# Antibody Fv replacements against the nitrite reductase (NADH) small subunit

The target is the nitrite reductase (NADH) small subunit from Actinomycetota.

Target sequence: MTRWTVVCRYDDLIPERGVAALVDGEAVAVFRTHDGVLHALSNTDPFSEASVLSRGIVGDRDGAPTVASPIYKQRFDLRTGTCLDDPDVAVARYPVRVTDGIVEVGGA

Starting Fv, numbered sequentially along each chain: VH: EVTLKESGPALVKPTQTLTLTCTFSGFSLDDKRVGVGWIRQPPGKALEWLANIRSEDRKRYNPSLKNRLTISKDTSKNQVVLTMTNMDPVDTATYYCARLILNAFDVWGQGTMVTVSS VL: DIQMTQSPSSLSASVGDRVTITCLASEDIYMFLAWYQQKPGKAPKLLIYAADLLESGVPSRFSGSGSGTDYTLTISSLQPEDFATYYCQQSRKKPWTFGGGTKVEIK

Structure prediction before any mutation:
């Protein structure tokens, strides 16, 4: 059973930007892409071990939305958490939804 | 169009080494986002992941098959080869190769049935 | 190793029924989950990857959901070509492991 954590209002999210939230004790990055879609990944950069992915640069590679970590610039697919620069590395992914204008993230 | 096809012997005796070849087309293992994996399925049973290989010769093996597996590639021939030593009747299964992308197997070969018996 | 427990092991349904199949992982897999369809004598076919993303060419009546340890494949309106066995597969940790399968049969 998924436990949903309220993060913010949808309209408070800036397109192509991320925010950090605490979800069941874990730091989660929530991104809104230019098409209005939301993505939620662990905020922890697995290469630097720093909790920084919400501050990464959102981009697009061949139609796949990405975020580049601010530390060493590895890119992660926002839909799957998979690292484009090392396919054996991935960040945890969390379900995200909008209910009555409120952004919620599901726990692991 | 992406295709993969398995080839190898249909019958192997216990203790022999099985060598299976996956010949593929429509993609390249030079692309670091893709790989080729091997999965087997005993008759009437669930699927079991065996091994995969990616670009830059990155290899991963199912640890339960303790040093019995070797995976390799020949990019000039678009082939991936799986070798499995010390075959036993419990290894009787259909063996599949499949393209690995985004940690899932998106295109599969038709499979080859390998029977291990005396 | 991560164990994947599918339920039910089999079910009977009619064309047009809504069908739900579940997969329980022995530890959190953070949506690293795929669903496959397999018909007798054929190779598996990928339906869903990353827990809820529909593979290209797969009909929209198929959907995936879940998080943590609990995952669901739903067929919103069962069609004659959907009678098959369905498998989940986790890709969180090696060895990658499959569920035991759910056979969907015609009633």
């Amino acid at each position: 059973m998924t436990r949903w954590t309220v993060v913010c209002r949808y309209d408070d999210l800036i397109p192509e930007r991320g925010v950090a939230a605490l979800v069941d004790g874990e730091a989660v990055a929530v991104f809104r892409t230019h098409d209005g879609v939301l993505h939620a990944l662990s905020n922890t950069d697995p290469f630097s071990e720093a909790s920084v992915l919400s501050r990464g640069i959102v981009g697009d590679r061949d139609g796949a939305p990405t975020v580049a970590s601010p530390i060493y610039k590895q890119r992660f697919d926002l839909r799957t958490g998979t690292c484009l620069d090392d396919p054996d590395v991935a960040v945890a992914r969390y379900p995200v939804r909008v209910t009555d204008g409120i952004v919620e993230v599901g726990g692991a | 169009e992406v295709t993969l096809k398995e080839s190898g012997p249909a019958l192997v005796k216990p203790t022999q080494t099985l060598t299976l070849t996956c010949t593929f087309s429509g993609f390249s293992l030079d692309d670091k986002r893709v790989g080729v994996g091997w999965i087997r399925q005993p008759p009437g049973k669930a699927l079991e992941w065996l091994a995969n290989i990616r670009s830059e010769d990155r290899k991963r093996y199912n640890p339960s098959l303790k040093n019995r597996l070797t995976i390799s590639k020949d990019t000039s021939k678009n082939q991936v080869v799986l070798t499995m030593t010390n075959m036993d009747p419990v290894d009787t299964a259909t063996y599949y190769c499949a393209r690995l992308i985004l940690n899932a197997f998106d295109v599969w070969g038709q499979g080859t049935m390998v029977t291990v018996s005396s | 190793d991560i164990q994947m427990t599918q339920s039910p092991s089999s079910l009977s349904a009619s064309v047009g029924d809504r069908v739900t199949i579940t997969c329980l992982a022995s530890e959190d897999i953070y949506m690293f989950l795929a669903w496959y369809q397999q018909k007798p004598g054929k190779a598996p076919k990928l339906l869903i990857y990353a827990a809820d993303l529909l593979e290209s060419g797969v009909p929209s009546r198929f959907s995936g959901s879940g998080s943590g340890t609990d995952y669901t494949l739903t067929i919103s309106s069962l069609q004659p070509e959907d009678f098959a066995t369905y498998y989940c597969q986790q890709s969180r940790k090696k060895p990658w492991t499959f569920g035991g399968g759910t056979k969907v049969e015609i009633k």

All structures here are models, and the effects on binding are predictions that no experiment has checked.

## Light A50E

Light A50E is a far poorer predicted binder than its parent, the starting Fv. Light A50, in CDR-L2, rests against target T80 and forms a backbone hydrogen bond to target R93. The mutant cannot be placed reliably on the target, perhaps because glutamate is too large for this spot.

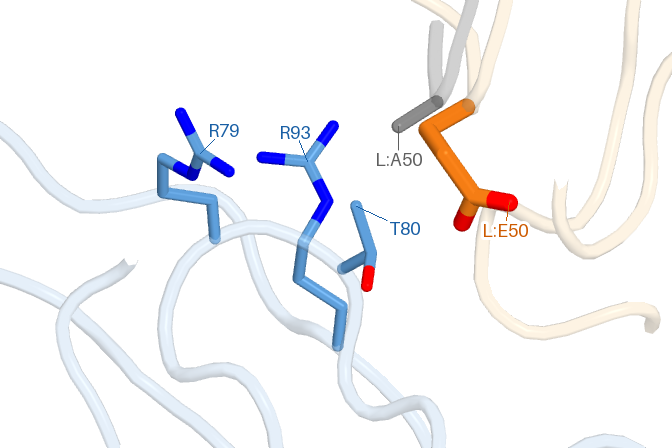
Light A50E near target R79, T80 and R93, with the old side chain gray, the new one orange and target residues blue. Dashes in these pictures mark polar contacts in a single prediction; a bond that most other predictions lack is treated as absent in the text.

## Light M31L

Light M31L, in CDR-L1, gives a poorer predicted binder. Methionine lies across target R93, Y94 and P95, whereas the shorter, branched leucine misses P95, suggesting that reach matters. The light D52 salt bridge to target R93 and the light L53 contact with target R79 also disappear. New contacts from heavy L102 and N103 to target T82 apparently do not compensate.

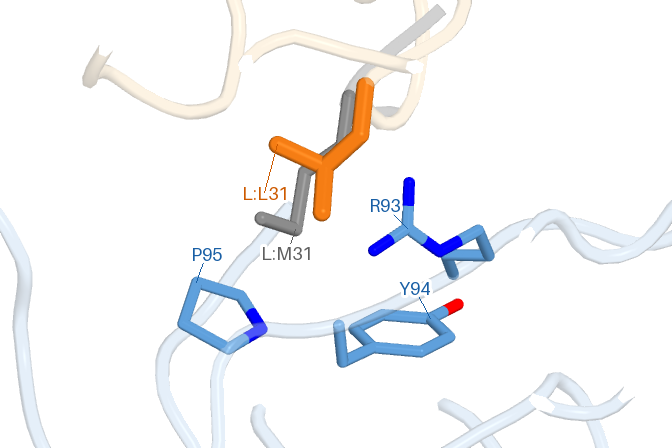
Light M31L with target R93, Y94 and P95.

## Heavy R54M

With heavy R54M, in CDR-H2, the Fv is a much poorer predicted binder. The arginine touches target P87 and forms a salt bridge with target D88. Methionine offers that carboxylate neither a charge nor a hydrogen-bond donor, which may explain why no dependable bound model emerges.

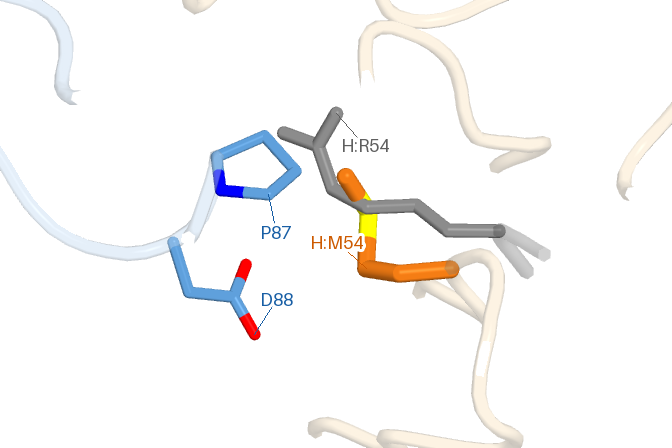
Heavy R54M beside target P87 and D88.

## Heavy R54W/light Y30W

The heavy R54W/light Y30W mutant is a poorer predicted binder. Heavy W54 stays against target P87 but loses the salt bridge to target D88. Light Y30 covers target A92, Y94 and A108, while tryptophan shifts to target V91 and A92. Light F32, Y49 and S67 lose contacts too, although heavy R33 now reaches target L84. Either replacement could be responsible.

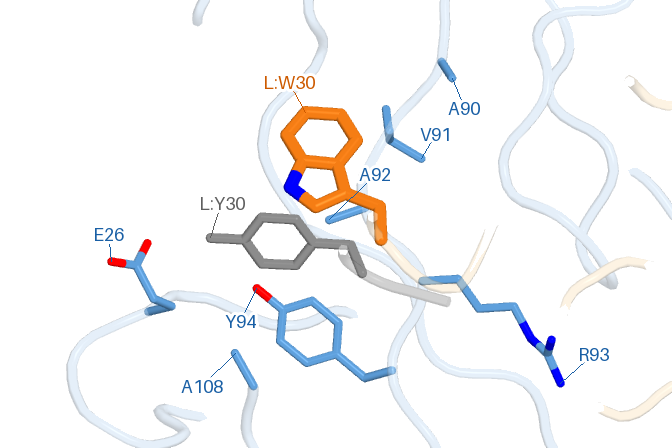
Light Y30W among target residues including V91, A92, Y94 and A108.

## Heavy R60F/light A50Q

Heavy R60F/light A50Q yields a far poorer predicted binder. Heavy F60 touches target D88 but cannot reproduce the arginine's salt bridge. Light Q50 retains the alanine's contacts, yet nearby light Y49 and L53 lose target T80 and R79, respectively. Lost charge pairing and crowding around CDR-L2 are both plausible causes.

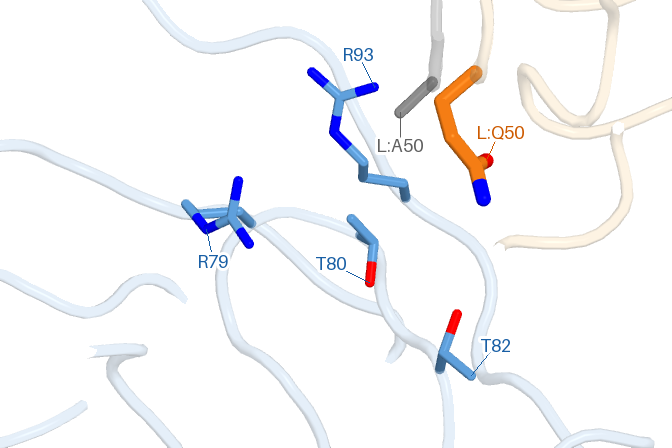
Light A50Q with target R79, T80, T82 and R93.

## Heavy R54Y/R58K

Heavy R54Y/R58K is a better predicted binder and becomes the parent. Heavy Y54 trades the arginine's salt bridge for a hydrogen bond to target D88, and lies against both target P87 and D88. Heavy K58 preserves the salt bridges to target D86 and D88 while fitting closely against the latter. Heavy L102 also picks up target T82. Closer packing with polar partners retained probably suits this acidic loop, but neither replacement can be credited alone.

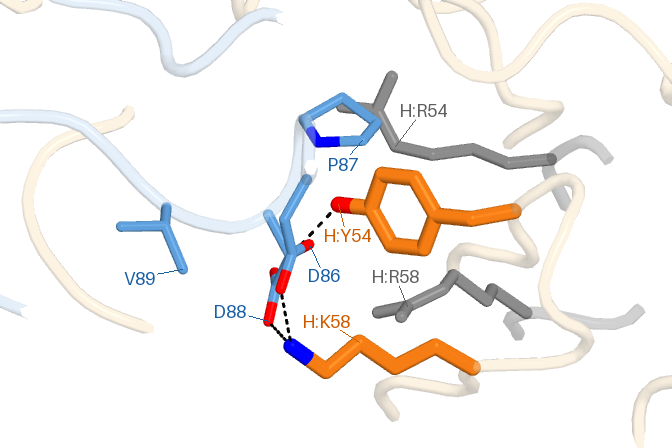
Heavy R54Y/R58K along target D86, P87, D88 and V89.

## Light M31F

Light M31F makes a better predicted binder and is carried forward. Phenylalanine meets target R93, Y94 and P95, just as methionine does. Elsewhere, light Y30 loses a hydrogen bond to target E26 and light S67 loses touch with target P95. The contacts alone do not explain the gain, though a rigid, flat ring may fit this surface more snugly.

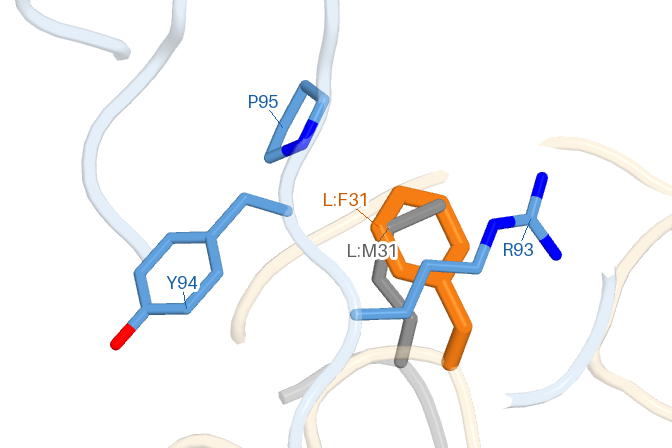
Light M31F with target R93, Y94 and P95.

## Light Y49R/L53V

Compared with the new parent, light Y49R/L53V is a far poorer predicted binder. Light Y49, a framework residue, hydrogen-bonds to target R79 and leans on target T80, while light L53 contacts target R79. The new arginine finds no lasting partner, and valine only grazes target T80. Repulsion from target R79 and shorter reach may both contribute. Heavy R33 also loses a salt bridge to target D62, and heavy L102 leaves target T82.

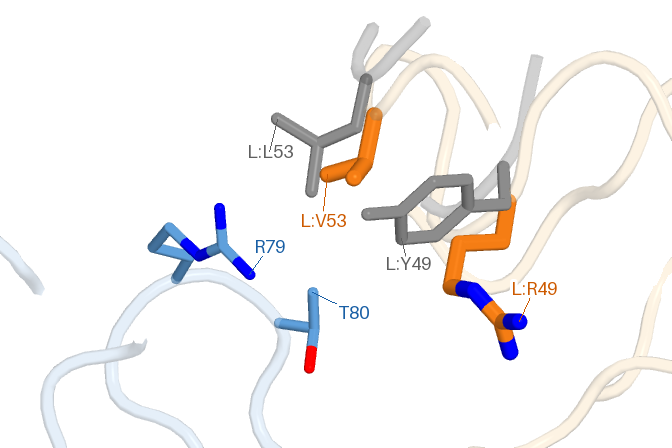
Light Y49R/L53V beside target R79 and T80.

## Heavy Y54N/light F31Y

Heavy Y54N/light F31Y produces a much poorer predicted binder. Heavy N54 gives up target P87 and D88 for a hydrogen bond to target D86, and light Y31 keeps target R93 and P95 but misses Y94. Salt bridges from heavy K58 to target D88 and heavy R33 to target D62 vanish as well. Together these losses seem to outweigh new CDR-H3 contacts with target P87 and D88.

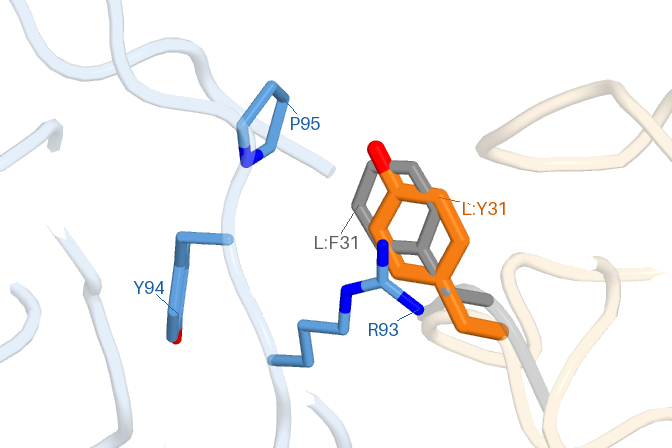
Light F31Y with target R93, Y94 and P95.

## Light F31D/A50W

The light F31D/A50W mutant is a far poorer predicted binder. In the parent, light F31 covers target R93 through P95 and light A50 sits against target T80. The mutant has no trustworthy bound model, so the loss of a nonpolar ring at one site and added bulk at the other are only possible explanations.

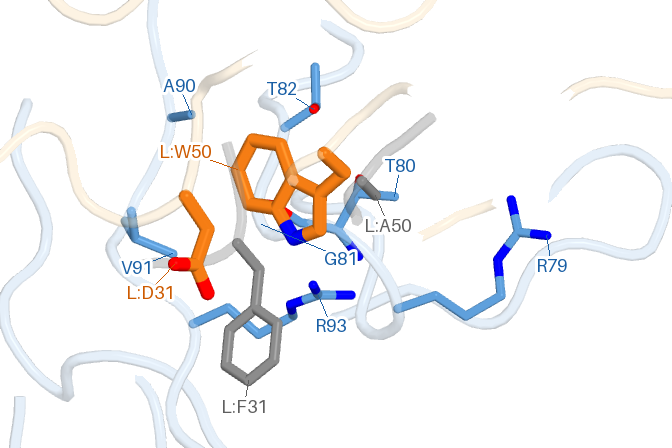
Light F31D/A50W among target residues including T80, V91 and R93.

## Heavy R60H/light F31E

Heavy R60H/light F31E leaves the Fv a much poorer predicted binder, and its position on the target is uncertain. Histidine, being mostly neutral, is unlikely to sustain the heavy R60 salt bridge with target D88. Glutamate could in principle pair with target R93, but lacks the ring that light F31 lays against target Y94 and P95.

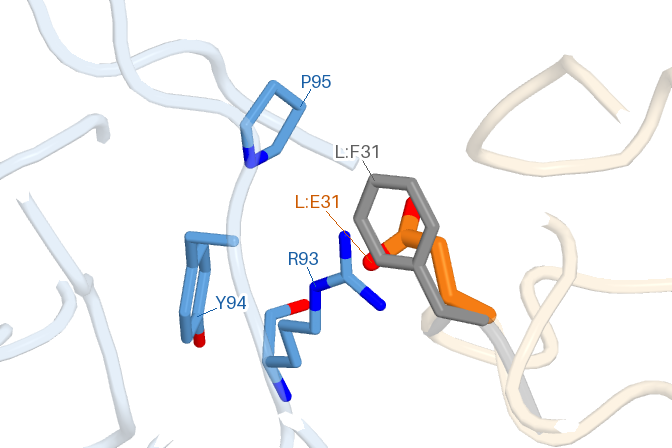
Light F31E laid onto the parent's pose, with target R93, Y94 and P95.

## Heavy Y54W/light A50D

Heavy Y54W/light A50D is a far poorer predicted binder, with no reliable complex to inspect. Tryptophan may fail to reproduce the tyrosine's hydrogen bond to target D88, and aspartate brings a charge where alanine fits against target T80. The two effects cannot be separated.

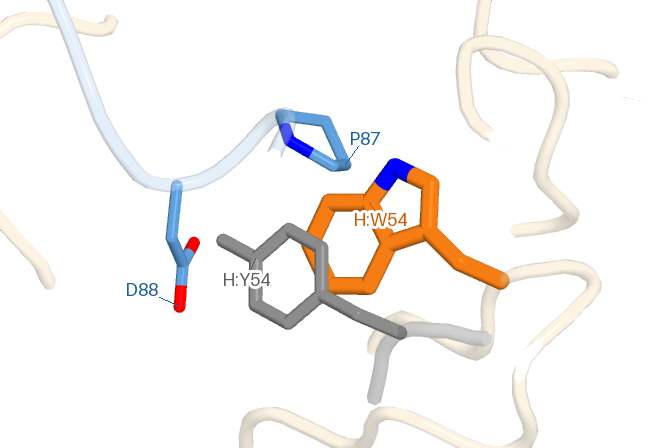
Heavy Y54W beside target P87 and D88.

## Heavy K32E/Y54R

Heavy K32E/Y54R results in a much poorer predicted binder whose bound arrangement is unresolved. Heavy K32, in CDR-H1, only brushes target L84 through P87, but glutamate there could be repelled by target D85 and D86. Restoring arginine at heavy 54 removes the ring against target P87 and D88. The starting Fv accommodates that arginine, which hints at the charge reversal without isolating it.

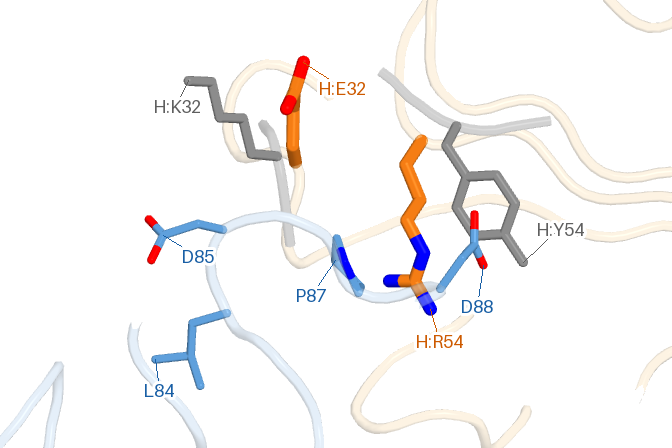
Heavy K32E/Y54R with target L84, D85, P87 and D88.

## Heavy L102N/light D52W

With heavy L102N/light D52W, the mutant is a far poorer predicted binder. Heavy L102, in CDR-H3, rests on target D77 and T82, which asparagine merely skims. Light W52 forfeits the aspartate's salt bridge to target R93 and makes no consistent contact. Light Y49 also loses its hydrogen bond to target R79, while heavy N103 gains contact with target T82. Reduced packing and lost charge pairing may share the cost.

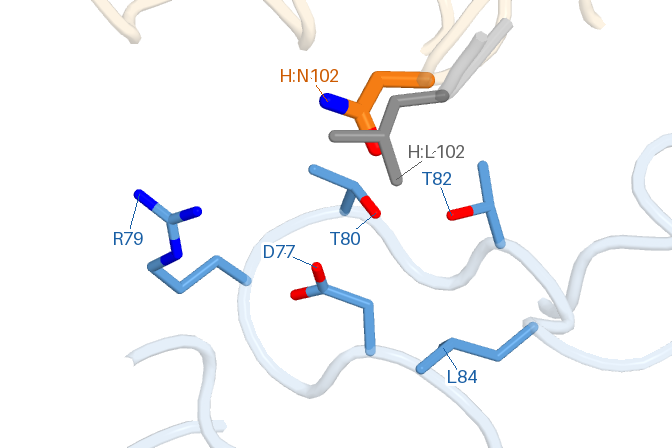
Heavy L102N among target D77, R79, T80, T82 and L84.

## Light D28T/Y30F

Light D28T/Y30F gives a better predicted binder, and both CDR-L1 replacements are kept. Light T28 still touches target A108, and light F30 still covers target A92, Y94 and A108. These unchanged contacts do not account for the improvement, but shedding a charge and a ring hydroxyl may make this largely nonpolar patch easier to bury.

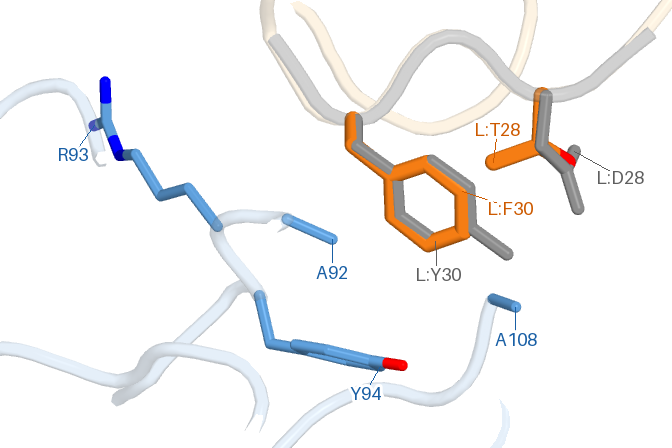
Light D28T/Y30F with target A92, R93, Y94 and A108.

## Heavy R54Y/R58K with light D28T/Y30F/M31F

The best design overall combines these replacements. It is a far better predicted binder than the starting Fv, and its interface is modeled with confidence.

Final sequence: VH: EVTLKESGPALVKPTQTLTLTCTFSGFSLDDKRVGVGWIRQPPGKALEWLANIYSEDKKRYNPSLKNRLTISKDTSKNQVVLTMTNMDPVDTATYYCARLILNAFDVWGQGTMVTVSS VL: DIQMTQSPSSLSASVGDRVTITCLASETIFFFLAWYQQKPGKAPKLLIYAADLLESGVPSRFSGSGSGTDYTLTISSLQPEDFATYYCQQSRKKPWTFGGGTKVEIK

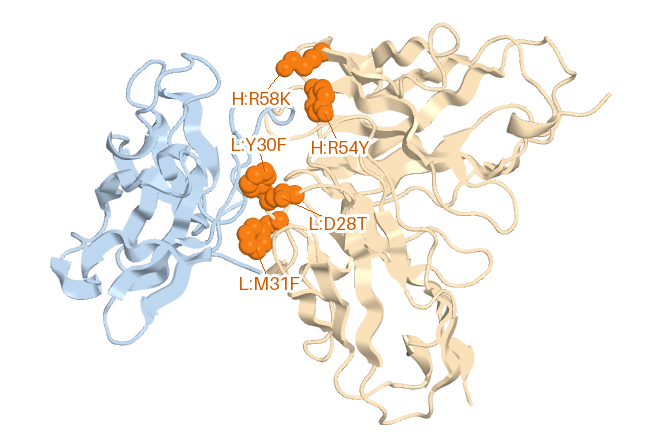
The whole final complex, with the target pale blue, the binder pale orange and side chains that differ from the start as orange spheres.

## What the predictions favor

At the target's acidic D86–D88 loop, the predictions favor positive charges and hydrogen-bond donors: tyrosine at heavy 54 together with lysine at heavy 58, and arginine retained at heavy 60. Light K94 also pairs with target D88 in the final model.

Along target A90–P95 and A108, they favor nonpolar rings at light 30, 31 and 32, with threonine at light 28. The clearest evidence is at light 31, where single replacements put phenylalanine above methionine and leucine below it. Light F32 is never varied.

Around target R79, T80, T82 and R93, the favored design keeps a small light A50, the larger packing side chains of light Y49, light L53 and heavy L102, and an acidic light D52.

The predictions argue directly against glutamate at light 50 and methionine at heavy 54. Paired replacements suggest, less certainly, avoiding other larger residues at light 50, acids at light 31 or heavy 32, and loss of the salt bridges at heavy 60 and light 52.